Biochemist: The target is N-acetylmuramoyl-L-alanine amidase from Terrabacteria group bacterium ANGP1: MPEDYQIIDLTLTLPRNPNSPYTPRNMASIHWIVVHHSAGPPDQTPETIARFHVETRGWSGIGYNHLIYEDGRIFAGRPLDVLPACVKGHNEESLCICFVGDFSTLPPSRTAIAAGIWLTRLLRNAYPQIIGLRGHREMPDQATPCPGAAFDLAGYRAQAGMLA

The starting minibinder is: DEDDIFTYRIRAFKVDGGYIFKVDVERRKKGKDKVKDISIIISPRPLNRLFAIIRLLIILLRLL

Computed backbone of the complex, before any changes:
Amino acid sequence: MPEDYQIIDLTLTLPRNPNSPYTPRNMASIHWIVVHHSAGPPDQTPETIARFHVETRGWSGIGYNHLIYEDGRIFAGRPLDVLPACVKGHNEESLCICFVGDFSTLPPSRTAIAAGIWLTRLLRNAYPQIIGLRGHREMPDQATPCPGAAFDLAGYRAQAGMLA
Amino acid sequence: DEDDIFTYRIRAFKVDGGYIFKVDVERRKKGKDKVKDISIIISPRPLNRLFAIIRLLIILLRLL
């Protein structure tokens, strides 16, 4: 039996920019699952991340669709049927999963990776138009080390049964 | 209630032409250990709307 994970819904409760509504997108446009790291403390709360995106970046709300923590918790942040703010120039085709932490030198925990694989497989099964999975740095025209050098992207894709 | 926390579990079952999804929605009131479980079965074909349906359900449940 596949392991069941809980998703904690924050789509209605995280900080929002009152002057910038979310922009709808066609769900059929989503072709890539894109993994990120927050590049910050592994216990940074979803509220703190969302507040940074709204107050400092001026975005409509939290940029990522899902957050995954080192203990395996999964939060839903940006709804899937609106444009995220996670891959500059490529948001329309991207579904973004952020692993909370800095994975420049150490990888995410095995628990976080297991939760991410479960979520990735669920999304693949729900949205068969998704072509594959990439790290943020693997998307076209991105100048970033995200999701960190220690995030094993090839291993993650292999476990999730996803193409590059 | 804006302080309530909703979680959901999703199980996917392969069928001809796609998947059906069993979704168990749990509501936890802030400061309480009570768990309310509501189970639904979602077949999002042809609409590809699994998460949109879950979000609409949570919106409706907050009105209660």

Structural biologist: Every structure and outcome here is predicted, and none rests on a binding measurement.

Biochemist: The first candidate changes binder glutamate 2 to tryptophan, arginine 11 to glutamate, phenylalanine 51 to lysine and isoleucine 59 to glycine. Phe51 nestles against target Leu80, Leu123 and Tyr127, Ile59 meets target Leu12, Glu2 grazes target Thr13, and Arg11 has no steady partner. Is this a better or worse binder?

Structural biologist: Far worse, by prediction, with no reliable bound arrangement. A charge in that hydrophobic patch is a plausible cause, though the substitutions cannot be separated.

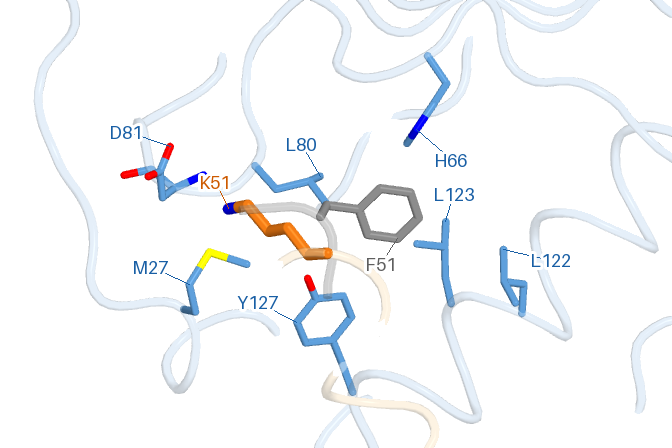
Phenylalanine 51 to lysine, with the old side chain gray, the new one orange, and target residues including Leu80, Leu123 and Tyr127 blue. Here and below, any dashes link polar atoms that lie close in one sampled model; only those that persist from model to model count as bonds in the text.

Biochemist: Take tyrosine 8 to aspartate, isoleucine 10 to valine, glutamate 26 to glutamine and phenylalanine 51 to methionine. Besides Phe51's patch, this involves Tyr8's packing and backbone pairing with target Ile7, Ile10's contact with target Leu122, and Glu26's hydrogen bond to target Gln6. Does the variant lose affinity?

Structural biologist: Yes, predicted affinity falls sharply, and the placement is uncertain. Removing both aromatic rings may strip away too much packing.

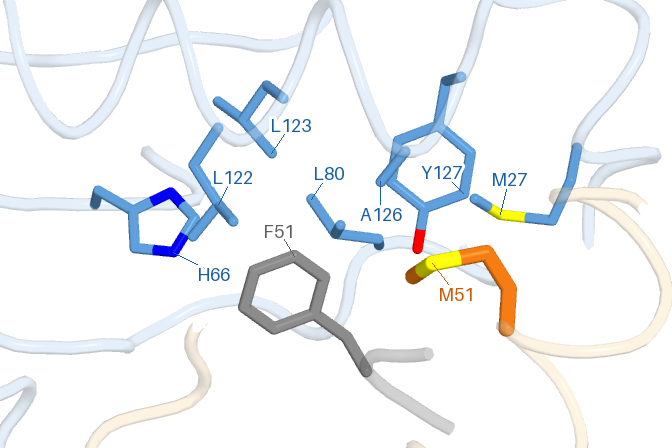
Phenylalanine 51 to methionine, overlaid on the earlier pose, with target Leu80, Leu123 and Tyr127.

Biochemist: Now isoleucine 5 to alanine, isoleucine 10 to valine, glutamate 26 to histidine and arginine 62 to valine. Ile10 and Glu26 engage target Leu122 and Gln6, while Ile5 brushes target Ile8 and Arg62 skims target Leu12 and Thr13. Does this reduce affinity?

Structural biologist: Yes, it reduces computed affinity. No dependable complex emerges, so the cause is unclear.

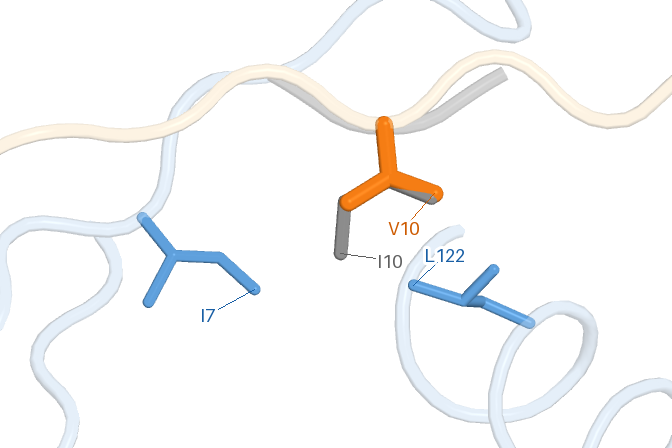
Isoleucine 10 to valine, with target Ile7 and Leu122.

Biochemist: Consider tyrosine 19 to tryptophan with leucine 50 to tyrosine. Tyr19 rests on and hydrogen-bonds to target Asn125, and Leu50 just reaches target Ala126 and Tyr127. Is affinity likely to rise or fall?

Structural biologist: A steep fall is predicted, without a settled binding mode. Either larger side chain might crowd this target helix.

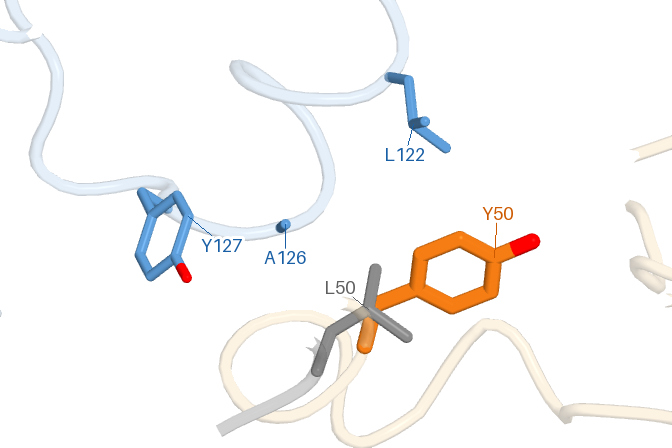
Leucine 50 to tyrosine, with target Leu122, Ala126 and Tyr127.

Biochemist: Suppose we introduce threonine 7 to serine and leucine 47 to arginine. Thr7, on the first strand, lies against target Gln6 and Ile8; Leu47, on the helix, has no steady partner. Should we expect improvement?

Structural biologist: Yes, improvement is expected, and this becomes the incumbent, the design that candidates now build on. Ser7 keeps both contacts and adds a hydrogen bond to target Gln6. Arg47 reaches target Pro128, and binder Phe51 picks up target Ile7. The extra polar bond or arginine's longer reach could be responsible.

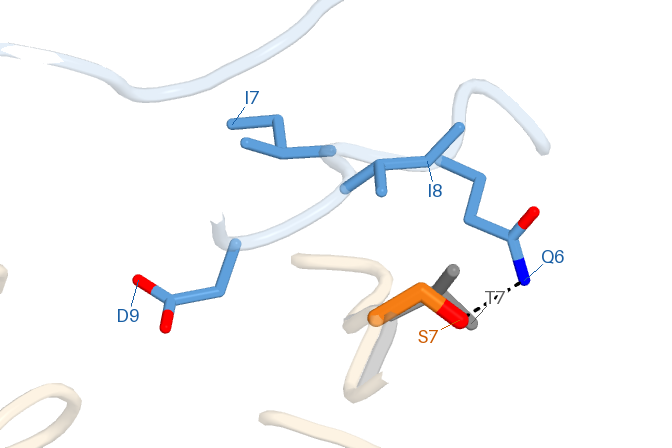
Threonine 7 to serine, with target Gln6 and Ile8.

Biochemist: Next come phenylalanine 6 to methionine, phenylalanine 21 to leucine, leucine 50 to isoleucine and phenylalanine 51 to leucine. Phe6 pairs backbones with target Asp9, Phe21 covers target Leu122 and Ala126, Leu50 meets that same alanine, and Phe51 occupies its patch. Better or worse?

Structural biologist: Much worse in the predictions, with no trustworthy placement. Aliphatic side chains may cover this surface less well than broad rings.

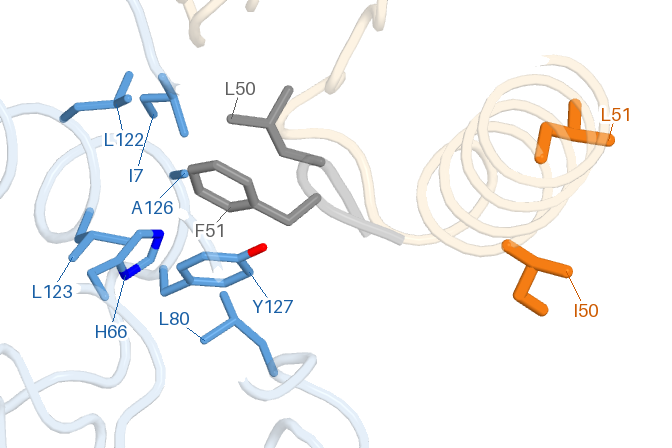
Phenylalanine 51 to leucine and leucine 50 to isoleucine, overlaid on the earlier pose, with target Leu80, Ala126 and Tyr127.

Biochemist: What about phenylalanine 21 to leucine with asparagine 48 to arginine? Phe21 touches target Leu122 and Ala126, and Asn48 touches target Met27 and Tyr127. Is affinity lost?

Structural biologist: Yes, a large loss is predicted. Leu21 makes no steady contact, and Arg48 leans on target Pro128. Binder Arg47 loses that proline, Tyr19 stops packing against target Asn125, and Phe51 trades target Ile7 for Leu122 and Ala126. The pair seems to disturb the neighbouring fit.

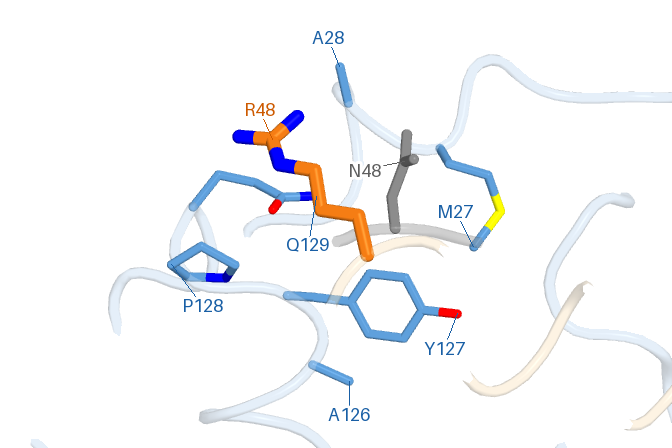
Asparagine 48 to arginine, with target Met27, Tyr127 and Pro128.

Biochemist: Take serine 7 to glutamine and leucine 50 to tyrosine. Ser7 contacts target Gln6 and Ile8, and Leu50 contacts target Ala126. Do these reduce affinity?

Structural biologist: Yes, modelled affinity drops greatly, and the complex is poorly defined. One or both positions may lack room for a bigger residue.

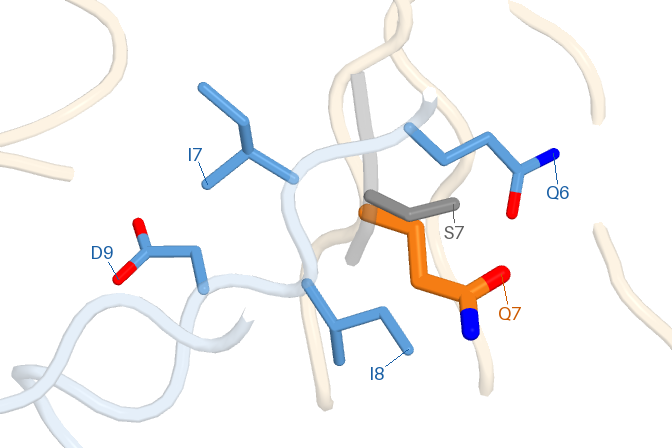
Serine 7 to glutamine, with target Gln6 and Ile8.

Biochemist: Assess arginine 9 to serine with glutamate 26 to tryptophan. Arg9 hydrogen-bonds to the target's Asp4 backbone and lies along its Gln6, which also bonds to binder Glu26. Is a gain or loss likelier?

Structural biologist: A heavy loss is expected. The binder cannot be placed reliably, perhaps because the polar links beside the paired strands are gone.

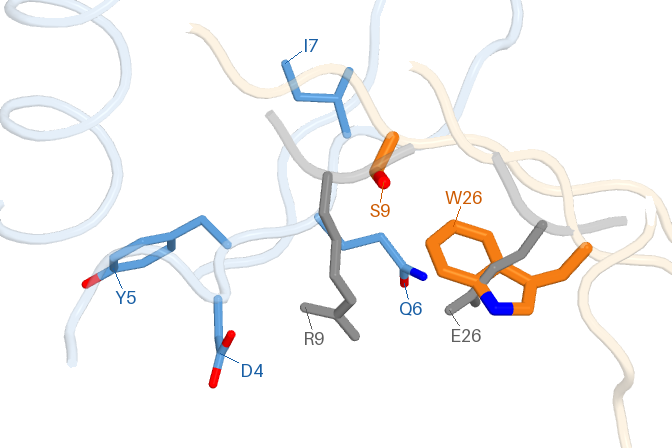
Arginine 9 to serine and glutamate 26 to tryptophan, overlaid on the earlier pose, with target Asp4 and Gln6.

Biochemist: Suppose we combine isoleucine 5 to leucine, arginine 9 to serine, alanine 12 to glycine and phenylalanine 51 to leucine. Ile5 and Ala12 graze target Ile8 and Asn125 respectively, Arg9 holds target Asp4 and Gln6, and Phe51 sits in its patch. Should the binder improve?

Structural biologist: No, expect a severe decline, with no clear docking. Losing the ring or the arginine could explain it, and glycine may loosen the strand.

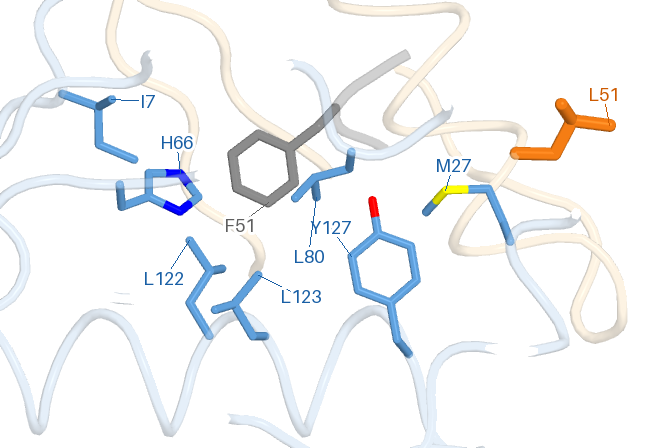
Phenylalanine 51 to leucine, overlaid on the earlier pose, with target Leu80, Leu123 and Tyr127.

Biochemist: Along the helix, take asparagine 48 to alanine, phenylalanine 51 to tyrosine, arginine 55 to lysine and isoleucine 59 to leucine. Asn48 and Phe51 share target Tyr127, Arg55 meets target Pro79, and Ile59 meets target Leu12. A better binder or a worse one?

Structural biologist: A far worse one is predicted, lacking a convincing pose. Tyrosine's hydroxyl may suit the greasy patch poorly, but its effect is not isolated.

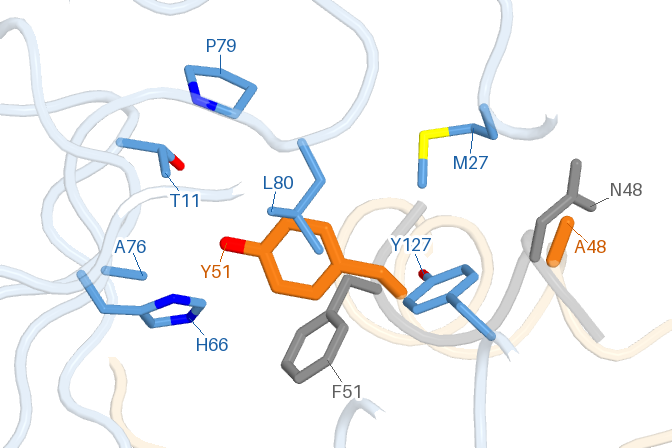
Phenylalanine 51 to tyrosine and asparagine 48 to alanine, with target Met27, Leu80 and Tyr127.

Biochemist: Now tyrosine 19 to lysine and asparagine 48 to methionine. Tyr19 bonds to target Asn125, and Asn48 sits against target Met27 and Tyr127. Does this candidate lose affinity?

Structural biologist: Yes, the computed loss is large, and the geometry is unresolved. Flexible chains may replace the ring and compact amide poorly.

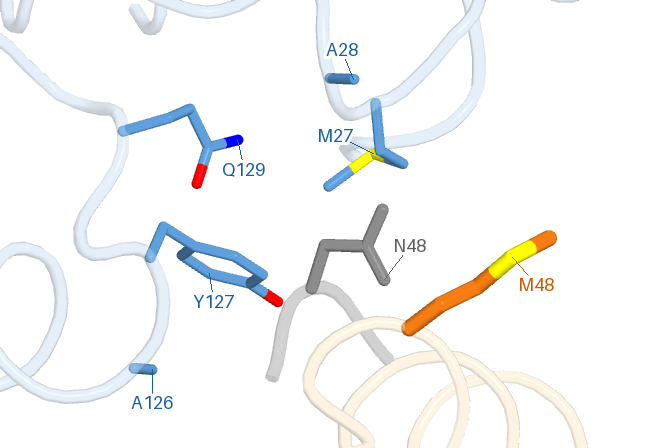
Asparagine 48 to methionine, overlaid on the earlier pose, with target Met27 and Tyr127.

Biochemist: Consider isoleucine 10 to aspartate, arginine 11 to isoleucine, tyrosine 19 to histidine and phenylalanine 21 to leucine. Arg11 has no regular partner; the others together cover target Leu122, Asn125 and Ala126. Is affinity reduced?

Structural biologist: Yes, drastically in the predictions, with no secure placement. A carboxylate against target Leu122 would probably be costly, since it sheds water without gaining a polar partner.

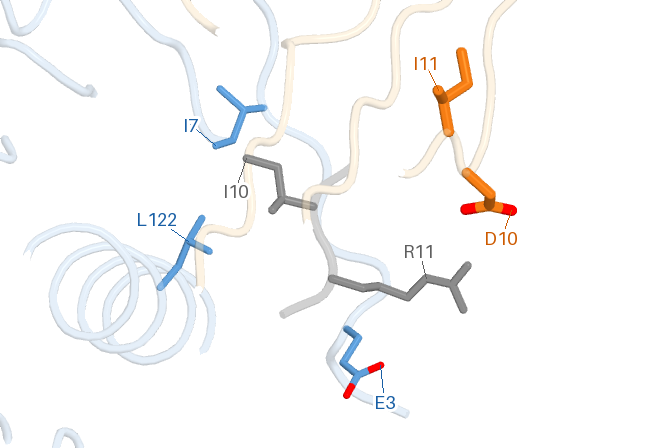
Isoleucine 10 to aspartate and arginine 11 to isoleucine, overlaid on the earlier pose, with target Glu3, Ile7 and Leu122.

Biochemist: Assess arginine 47 to valine, asparagine 48 to leucine, leucine 50 to phenylalanine and phenylalanine 51 to tryptophan. The old residues line target Ala126 through Pro128 and the hydrophobic patch. Gain or loss?

Structural biologist: A major loss of predicted affinity, with the bound position in doubt. The bigger rings may overfill the site, however hydrophobic it is.

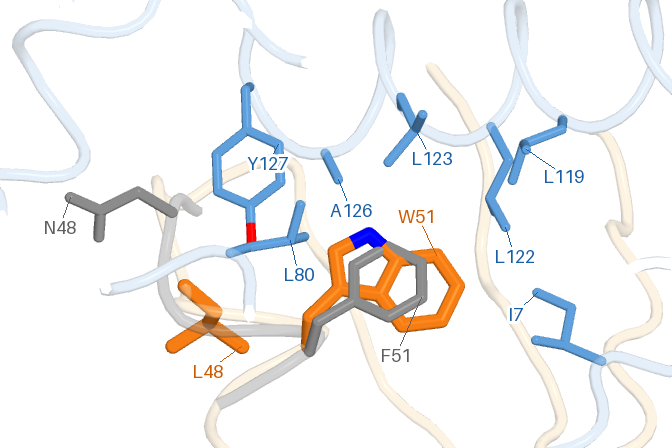
Phenylalanine 51 to tryptophan and asparagine 48 to leucine, with target Leu80, Leu123 and Tyr127.

Biochemist: Suppose we introduce glutamate 2 to lysine, in a loop, and alanine 52 to proline, in the helix. Neither old residue steadily touches the target. Should we expect improvement?

Structural biologist: Yes, improvement is predicted, and both substitutions join the incumbent. Pro52 settles against target Met27 and Asp81, while Lys2 stays unengaged. Binder Arg9 adds packing with target Asp4, and Arg47 loses target Pro128. Proline often disrupts helices, but fairly near this helix's start its ring may fill a gap. A charge effect from Lys2 is also possible.

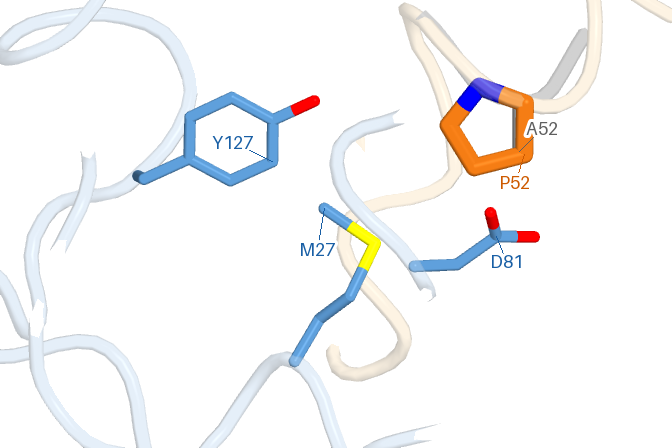
Alanine 52 to proline, with target Met27, Asp81 and Tyr127.

Biochemist: Take tyrosine 19 to lysine with asparagine 48 to leucine. Tyr19 holds target Asn125; Asn48 now touches target Tyr127 and hydrogen-bonds to target Gln129. Better or worse?

Structural biologist: Worse, as modelled. Lys19 preserves the Asn125 contacts, and Leu48 meets target Ala28 and Tyr127, with a backbone hydrogen bond to the latter. Binder Phe21 and Arg47 gain target Asn125 and Ala126 respectively. Those additions may not repay the missing ring or Gln129 bond.

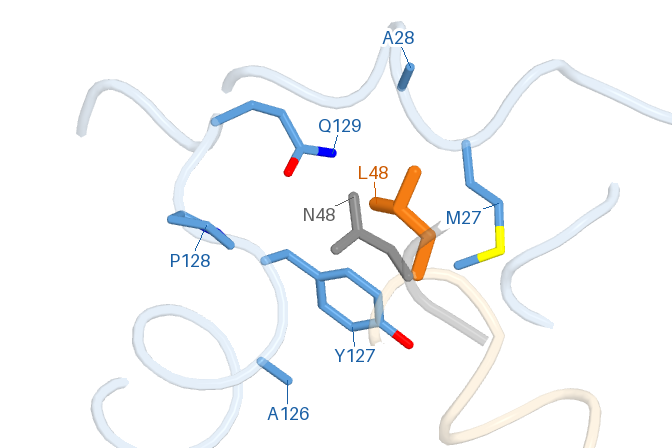
Asparagine 48 to leucine, with target Ala28, Tyr127 and Gln129.

Biochemist: Now isoleucine 10 to valine, glycine 18 to arginine, isoleucine 59 to lysine and leucine 63 to lysine. Ile10 touches target Leu122 and Ile59 target Leu12; the others lack steady contacts. Does this variant lose affinity?

Structural biologist: No, it gains predicted affinity and becomes the incumbent. Val10 and Lys59 keep the old partners, while Arg18 and Lys63 find none. Binder Arg47 hydrogen-bonds to the target's Asn125 backbone and lies over its Ala126 and Pro128. Meanwhile, Phe21 releases target Leu122 and Ala126, and Asn48 loses its bond to target Gln129. Arg47's new seating or the added positive charge may help, but no single substitution earns the credit.

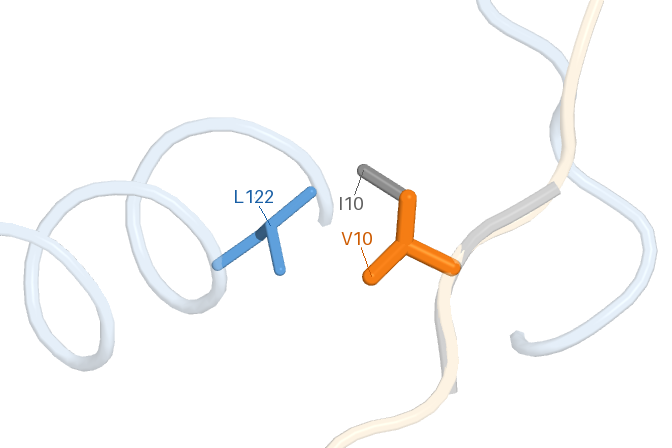
Isoleucine 10 to valine, with target Leu122.

Biochemist: Consider tyrosine 19 to lysine with serine 43 to proline. Tyr19 still engages target Asn125, and Ser43 is a loop residue without a steady partner. Does this reduce affinity?

Structural biologist: Yes, it reduces computed affinity. Lys19 retains target Asn125 and also bonds to its backbone, Pro43 stays unengaged, and binder Phe21 regains target Ala126. However, Arg47 loses target Asn125, Ala126 and Pro128. In this candidate, the lysine may compete with it for the same stretch of backbone.

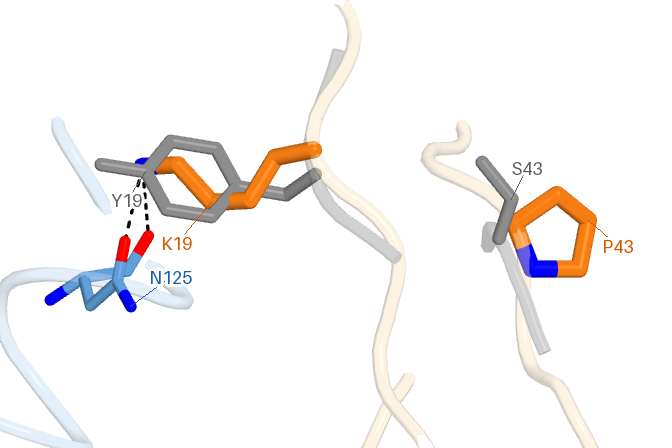
Tyrosine 19 to lysine and serine 43 to proline, with target Asn125.

Biochemist: Assess lysine 14 to valine with asparagine 48 to leucine. Lys14 makes no lasting contact; Asn48 touches target Met27 and Tyr127 and pairs backbones with target Ala126. Is affinity likely gained or lost?

Structural biologist: Lost, by a wide predicted margin, with no credible pose. Leucine may fit less well than the small polar amide, though Val14 could contribute.

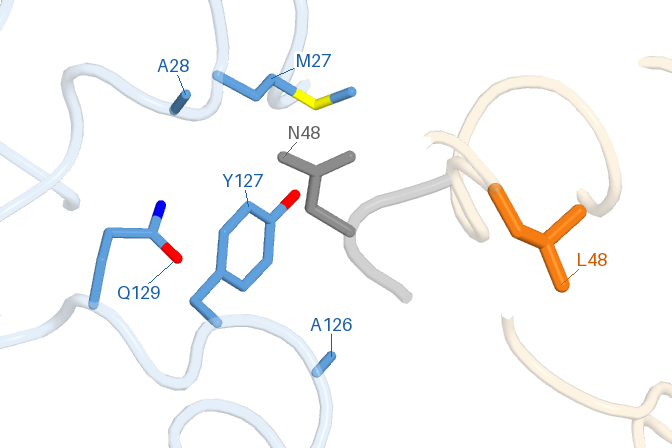
Asparagine 48 to leucine, overlaid on the earlier pose, with target Met27, Ala126 and Tyr127.

Biochemist: Which design is best overall?

Structural biologist: The incumbent carrying Lys2, Ser7, Val10, Arg18, Arg47, Pro52, Lys59 and Lys63. It is predicted to be far better than the start, with a confidently modelled interface. Its sequence is: DKDDIFSYRVRAFKVDGRYIFKVDVERRKKGKDKVKDISIIISPRPRNRLFPIIRLLIKLLRKL

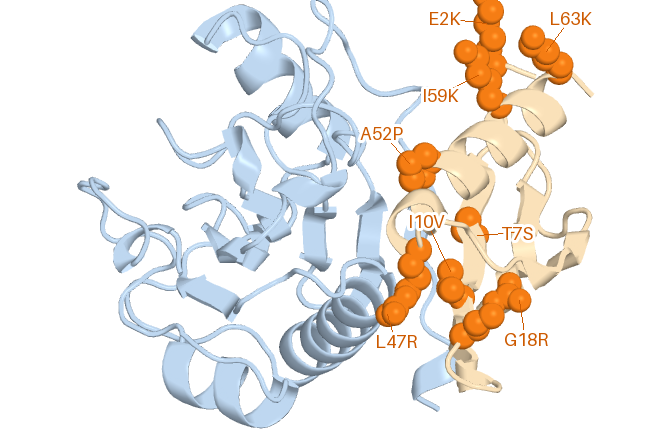
The final complex, with the target pale blue, the binder pale orange, and side chains that differ from the start as orange spheres.

Biochemist: What does this target want from a binder?

Structural biologist: The predictions favor a strand whose backbone pairs with target Asp9 and Ile7 through binder positions 6 and 8. Beside it, they favor a small hydroxyl at 7, arginine at 9 and glutamate at 26, gathered around target Gln6. A branched hydrophobic residue at 10 suits target Leu122, and tyrosine at 19 suits target Asn125, with binder Phe21 alongside.

On the binder's helix, they favor phenylalanine at 51 against target Leu80, Leu123 and Tyr127. Around it belong a long arginine at 47, a compact asparagine at 48, leucine at 50 and proline at 52. Binder Arg55, Ile58 and Lys59 extend the interface toward target Asp9, Thr11 and Leu12.

They disfavor replacing binder Tyr19, Phe21, Asn48 or Phe51, enlarging 7 or 50, shortening 9, or placing an acid at 10. Every candidate carries several substitutions, so each of these preferences is an inference from combinations.